# Redesigning an antibody Fv against tyrosine–tRNA ligase

The target was the S4 RNA-binding domain of Staphylococcus aureus tyrosine–tRNA ligase.

Target sequence: TNIVEVLIETGISPSKRQAREDVNNGAIYINGERQQDVNYALAPEDKIDGEFTIIRRGKKKYFMVNYQ

Starting binder, with heavy (HC) and light (LC) chains each numbered sequentially: VH: EVQLVESGGGLVQPGGSLRLSCAASGFTFSDFYMNWVRQAPGKGLEWVGEISSKRSRSTTHYAESVKGRFTISRDDSKNSLYLQMNSLKTEDTAVYYCARFIVNYEGIWNEELRKEPWGQGTTVTVSS VL: DIVMTQTPLSLSVTPGQPASISCKSSQSLQSKKGTNFLNWVLQKPGQSPQRLIYEASNRDSGVPDRFSGSGSGTDFTLKISRVEAEDVGVYYCMQSYDLITFGQGTKLEIK

Predicted starting complex, target first:
């Protein structure tokens, strides 16, 4: 699933324009690693124990994406 | 006071090229997305494209009708937005506006920075 | 792209009477927290466009309170409670949820 769609579906970003801006300006981290490619598709290795992904938006906002 | 002034319009033959400019003042230009919108004679508004802020790496997006023919760029040191139009068609005939459209109003408490100003427009005529 | 459909495309209104313009989007413009990324823009004769309403229902400063916006998701309405001569022009809905698109416009005239 594309990172922009993940940010929308989880509510981390309020709009697709904002999601692209958040990725492009370096505010999005996936499991601690910065992601700046708006075309990035989350891969199975982005899941911790196959169960969740930790996304950070900016300096202090952490979100857990559960695949359960 | 926020001001946007377009220039560079004129008469050009089909297949030709033209470069439009938009001079911005009254705000920190590099912090904002900038947009081009056009209006063909007697028709409605059509978004042409956008360029993101310097912080967002000045990425561009285009309407399908102009993709591959038009290029948006910015020079933040000159507070200027540009539209390079190549392979012009008669259907590109329009008044071209630059505009500042806000991505998200959250966290913007300054009323002037929440506004979405438009320029006065510059006319492009593509005709034989 | 998100398609914006306005109805009607033309209105002729007696001064002092109400007017209502509908805008429908091909997909939802609403965030998870309820914000609608829908604006209303007016282009008066001979002038550049100007925004009247942002986020579906918030009037810009200087916009008379006879203008009101409502709706959510995919269905939005602009109402003018009592049309005045200065309200003549073309009204557009504009979405900013994704790549910006405009409705076709609604021309408001005084009859």
């Amino acid at each position: 699933t594309n990172i922009v769609e993940v940010l929308i579906e989880t509510g981390i970003s309020p709009s697709k324009r904002q999601a692209r801006e958040d990725v492009n300006n370096g505010a999005i981290y996936i499991n601690g690693e910065r992601q700046q490619d708006v075309n990035y598709a989350l891969a199975p290795e982005d899941k911790i124990d196959g169960e969740f992904t930790i996304i950070r938006r900016g300096k202090k906002k952490y979100f857990m994406v559960n695949y359960q | 006071e926020v001001q946007l002034v377009e220039s560079g319009g004129g008469l050009v033959q089909p297949g030709g090229s033209l470069r439009l400019s938009c001079a911005a003042s009254g705000f920190t230009f590099s912090d904002f997305y900038m947009n081009w919108v056009r209006q063909a004679p007697g028709k409605g508004l059509e978004w042409v494209g956008e360029i993101s802020s310097k912080r967002s790496r000045s990425t561009t997006h285009y309407a399908e009708s102009v993709k591959g023919r038009f290029t948006i760029s910015r020079d933040d040191s000159k507070n200027s937005l540009y539209l390079q139009m190549n392979s012009l068609k008669t259907e590109d005939t329009a008044v071209y506006y630059c505009a500042r459209f806000i991505v998200n109003y959250e966290g913007i408490w300054n009323e002037e920075l929440r506004k979405e100003p438009w320029g006065q427009g510059t006319t492009v005529t593509v005709s034989s | 792209d998100i398609v914006m459909t306005q109805t009607p495309l033309s209105l002729s209104v007696t001064p002092g009477q109400p007017a209502s313009i509908s805008c429908k989007s091909s997909q939802s413009l609403q965030s998870k927290k309820g914000t609608n990324f829908l604006n209303w823009v007016l282009q008066k004769p001979g002038q550049s466009p100007q925004r009247l309403i942002y986020e579906a229902s918030n009037r810009d400063s200087g916009v008379p309170d006879r203008f009101s916006g409502s709706g959510s998701g995919t269905d939005f309405t602009l109402k003018i409670s009592r049309v005045e001569a200065e309200d003549v022009g073309v009204y557009y809905c504009m979405q900013s949820y994704d790549l910006i698109t405009f409705g076709q416009g609604t021309k408001l005239e005084i009859k």

All structures and binding outcomes here were predicted from modeled interfaces, not measured.

## HC Arg55→Ser + HC Val103→Ile

There was reason to expect that HC Arg55→Ser + HC Val103→Ile made binding neither stronger nor weaker. Serine only grazed target Asn25, where arginine had packed. Isoleucine kept valine's contacts with target Arg17 and Gln18 and also reached Glu21. Gains and losses may have canceled, and the starting design remained the baseline.

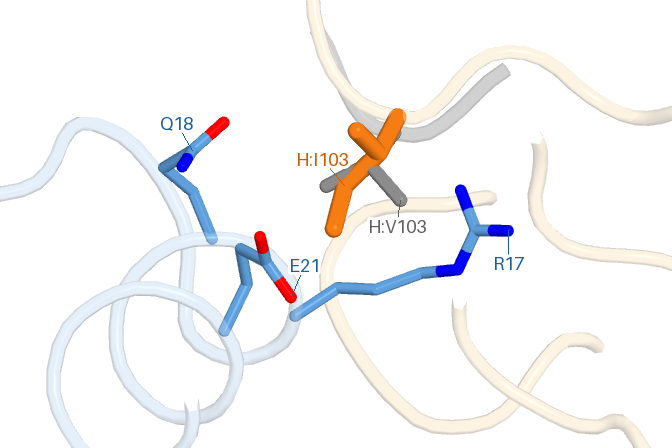
HC Val103→Ile, with the old side chain gray, the new one orange, and target Arg17, Gln18 and Glu21 blue. The close-ups each come from a single predicted structure, whose polar contacts are dashed; a bond that most other predictions lack is treated as absent in the text.

## HC Arg57→Tyr + HC Asn104→Gln

Following HC Arg57→Tyr + HC Asn104→Gln, the design was predicted to bind slightly more weakly. Tyrosine rested against target Asn24 but lacked arginine's hydrogen bond to target Gln36. Glutamine still touched target Gln18, without asparagine's hydrogen bond. These polar losses may explain the small decline, and neither change was kept.

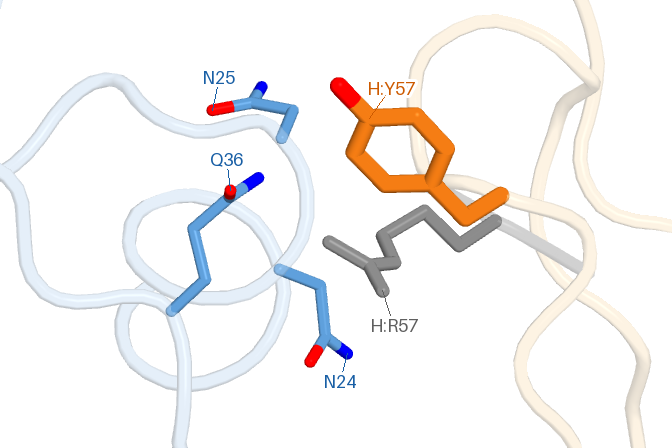
HC Arg57→Tyr beside target Asn24, Asn25 and Gln36.

## HC Trp109→Asn

HC Trp109→Asn strengthened predicted binding and set a new baseline. Neither residue at this CDR-H3 position made lasting contact with the target. Elsewhere, HC Thr59 and HC His61 gained packing against target Asn24 and Arg20, respectively, while HC Arg55 lost its packing against target Asn25. The benefit was presumably indirect.

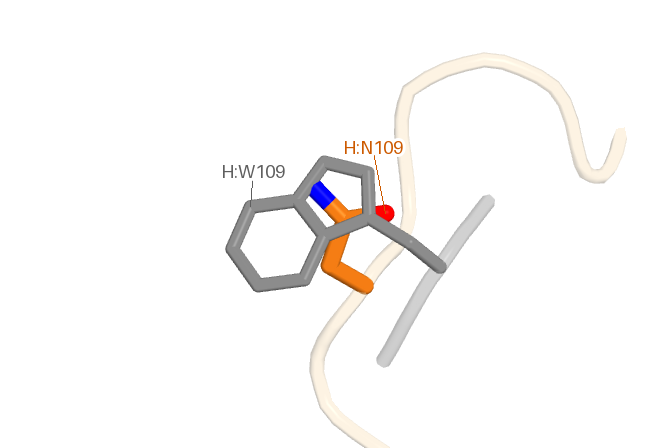
HC Trp109→Asn, with no target residue close enough to draw.

## HC Asn109→Glu

On this prediction, HC Asn109→Glu would make binding essentially no different. Glutamate likewise formed no steady target contact. HC Glu106 gained a salt bridge to target Lys61, perhaps offset by the loss of packing from HC Thr59 and HC His61. Asparagine stayed.

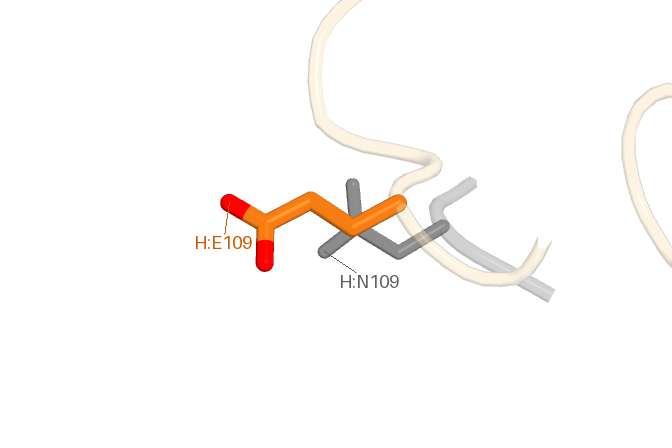
HC Asn109→Glu, with no target residue in drawing range.

## HC Ile102→Gly + HC Tyr105→His

Predicted binding after HC Ile102→Gly + HC Tyr105→His: improved, tentatively. Glycine preserved the backbone hydrogen bond to target Arg17, and neighboring HC Phe101 gained one too, although CDR-H3 lost some packing against target Gln18 and Glu21. Neither tyrosine nor histidine engaged the target steadily here.

Glycine's flexibility may have let the backbone settle around target Arg17, but this design alone could not separate the changes. Both entered the baseline.

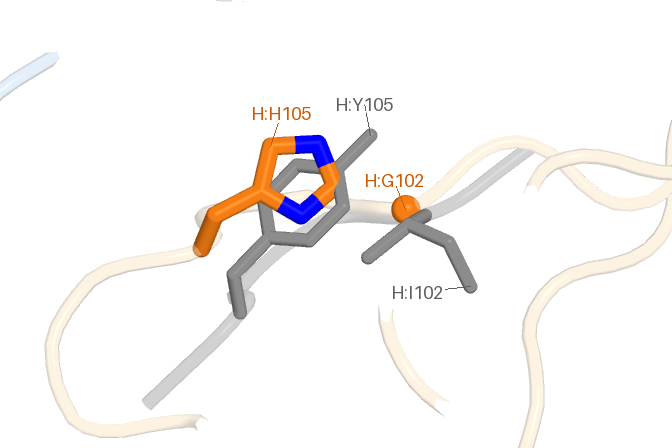
HC Ile102→Gly + HC Tyr105→His, with no target residue near enough to show.

## HC Ser53→Thr

There was reason to expect that HC Ser53→Thr made binding stronger, and it was carried forward. Neither side chain held a target contact. HC Val103 gained packing against target Glu21, while HC Asn104 lost its hydrogen bond to target Gln18. Threonine's extra methyl group might have steadied CDR-H2, but the contacts did not explain the gain.

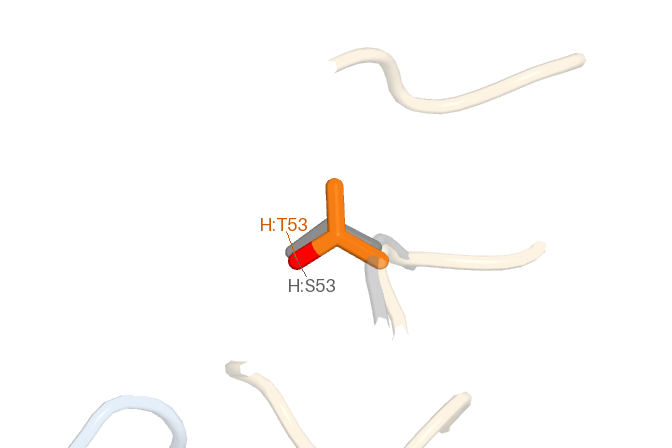
HC Ser53→Thr, with no target residue close enough to draw.

## HC Tyr33→Arg + HC Glu50→Asp

Following HC Tyr33→Arg + HC Glu50→Asp, the design was predicted to bind far more weakly. In the baseline, the tyrosine packed against and hydrogen-bonded to target Glu21, and the glutamate formed a salt bridge with target Arg17. The altered binder could not be placed reliably, so its contacts were unknown.

Although both replacements carried suitable charges, arginine lacks tyrosine's ring and aspartate has a shorter reach than glutamate. Either could have spoiled the fit, and both were discarded.

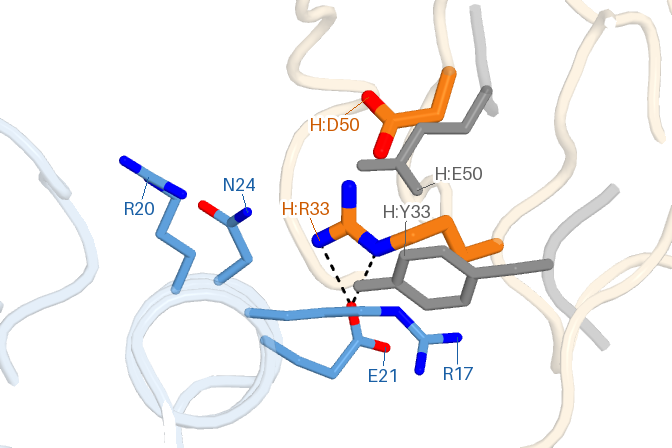
HC Tyr33→Arg + HC Glu50→Asp with target Arg17, Arg20, Glu21 and Asn24.

## HC His105→Asp

HC His105→Asp greatly weakened predicted binding and was dropped. Histidine, which by now hydrogen-bonded to target Arg57, gave way to a salt bridge with that residue, plus packing and a backbone hydrogen bond with target Gln18. However, HC Phe101 lost its backbone bond to target Arg17, and HC Arg57 lost its bond to target Asn24. The new contacts may have pulled the loop out of a better arrangement.

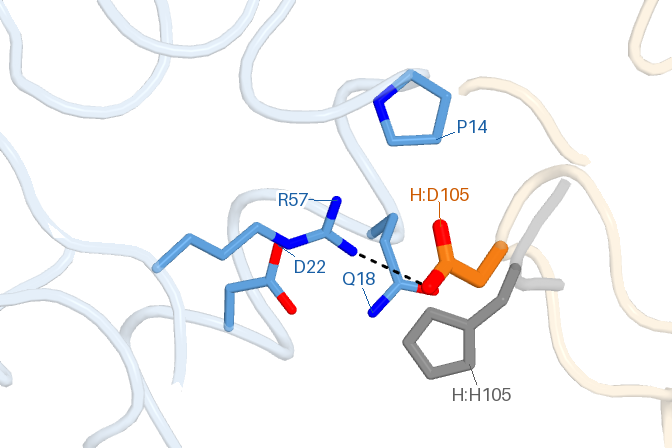
HC His105→Asp with target Pro14, Gln18, Asp22 and Arg57.

## HC Gly102→Ile

On this prediction, HC Gly102→Ile would make binding far weaker. Isoleucine kept its own backbone hydrogen bond to target Arg17, but the one from HC Phe101 disappeared, as did HC Val103's packing against target Glu21. This reversion isolated glycine's contribution, supporting the idea that a bulky side chain hindered the loop's fit. Glycine stayed.

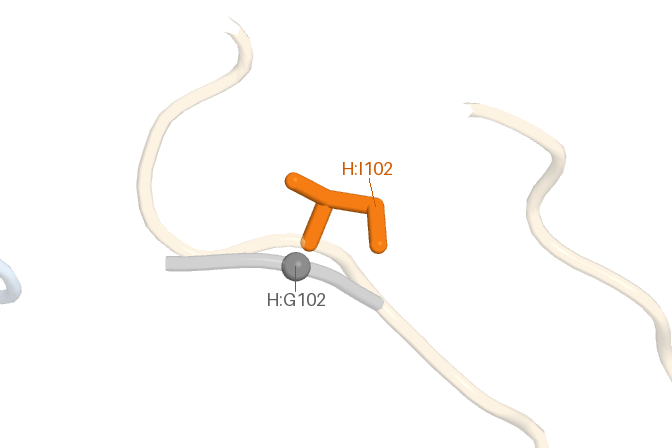
HC Gly102→Ile, with no target residue in drawing range.

## LC Lys32→Trp

Predicted binding after LC Lys32→Trp: sharply reduced, tentatively. This CDR-L1 lysine had lain against target Glu9 and Gly11 and hydrogen-bonded to the Glu9 backbone. With tryptophan, no dependable pose emerged. A rigid, bulky ring probably could not stand in for a slender, flexible hydrogen-bond donor, and lysine was retained.

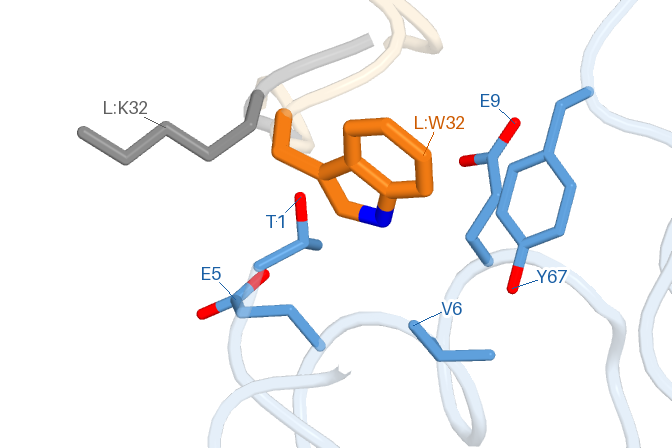
LC Lys32→Trp, with the old binder overlaid on the new pose, near target Thr1, Glu5, Val6, Glu9 and Tyr67.

## HC His105→Ser + LC Asp98→Asn

There was reason to expect that HC His105→Ser + LC Asp98→Asn made binding weaker. Serine kept a hydrogen bond to target Arg57 and added backbone bonds to it and target Gln18. Asparagine still lay against target Lys16, but aspartate's salt bridge with target Arg20 became a hydrogen bond. HC Val103 also lost its packing against target Arg17. The missing charge, a shifted CDR-H3, or both could have been responsible. The baseline stood.

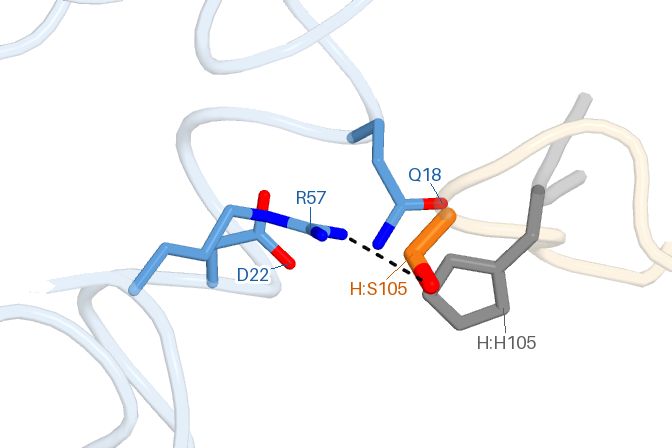
HC His105→Ser with target Gln18, Asp22 and Arg57.

## HC Val103→Asp

Following HC Val103→Asp, the design was predicted to bind far more weakly. Valine had nestled against target Arg17, Gln18 and Glu21. Aspartate kept only the Arg17 packing, while hydrogen-bonding to target Ser15 and the Gln18 backbone. HC Tyr33 and HC Ser56 both lost their hydrogen bonds to target Glu21. Burying a carboxylate near that acidic residue was probably costly, and valine stayed.

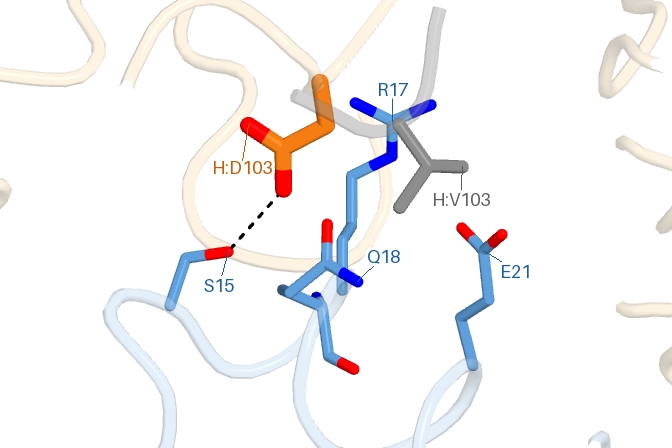
HC Val103→Asp with target Ser15, Arg17, Gln18 and Glu21.

## HC His105→Tyr

HC His105→Tyr left predicted binding about unchanged. Tyrosine gave up the hydrogen bond to target Arg57 and found no steady partner, while HC Asn104 regained its bond to target Gln18. Histidine was retained, but the two reversions suggested that HC Gly102 had supplied most of their joint improvement.

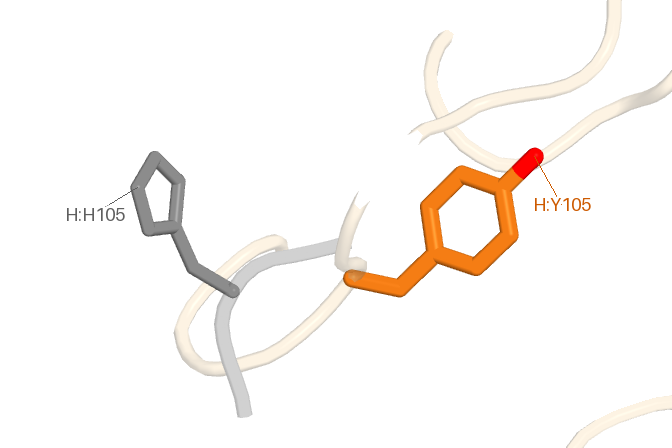
HC His105→Tyr, with the old binder overlaid on the new pose and no target residue near enough to show.

## HC Glu112→Asp + LC Ser96→Thr

On this prediction, HC Glu112→Asp + LC Ser96→Thr would make little difference to binding. Neither acidic residue engaged the target steadily, and threonine, like serine, only brushed target Ser15 and Arg17. Such conservative changes at lightly involved positions probably had little to alter. Neither was kept.

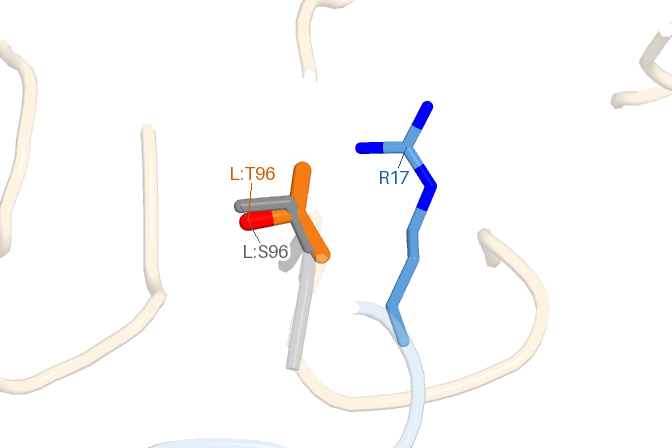
LC Ser96→Thr beside target Arg17.

## The best design

The best design carried HC Ser53→Thr + HC Ile102→Gly + HC Tyr105→His + HC Trp109→Asn. It was predicted to bind far more strongly than the start, with a confidently modeled interface.

Final sequence: VH: EVQLVESGGGLVQPGGSLRLSCAASGFTFSDFYMNWVRQAPGKGLEWVGEISTKRSRSTTHYAESVKGRFTISRDDSKNSLYLQMNSLKTEDTAVYYCARFGVNHEGINNEELRKEPWGQGTTVTVSS VL: DIVMTQTPLSLSVTPGQPASISCKSSQSLQSKKGTNFLNWVLQKPGQSPQRLIYEASNRDSGVPDRFSGSGSGTDFTLKISRVEAEDVGVYYCMQSYDLITFGQGTKLEIK

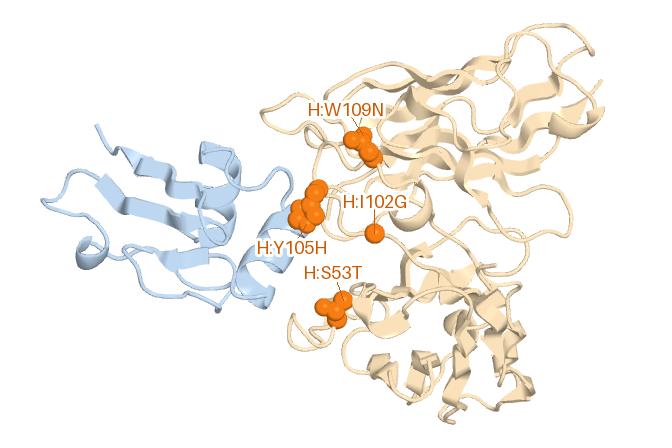
The final complex, with the target pale blue, the binder pale orange, and side chains that differ from the start as orange spheres.

## What this target wants from a binder

The predictions favored surrounding target Arg17 with an acidic HC Glu50, backbone hydrogen bonds from HC Phe101 and a flexible HC Gly102, and nonpolar packing from HC Val103 and LC Ile100. Nearby, aromatic HC Tyr33 and small, polar HC Ser56 bonded to target Glu21, while HC Arg57 reached target Asn24 and Gln36.

On the light chain, the favored design set aromatic LC Phe37 and LC Tyr97 along target Pro14 to Lys16, slender LC Lys32 at target Glu9, and acidic LC Asp98 opposite target Arg20. Away from direct contact, the predictions preferred threonine at HC 53 and asparagine or glutamate over tryptophan at HC 109. HC 105 accepted histidine or tyrosine.

The predictions argued against isoleucine at HC 102, aspartate at HC 103 or HC 105, and tryptophan at LC 32. They also disfavored HC Tyr33→Arg + HC Glu50→Asp and, less severely, HC His105→Ser + LC Asp98→Asn, each tested only as a pair. Overall, they favored preserving the fit around target Arg17 and Glu21 over adding polar contacts at its expense.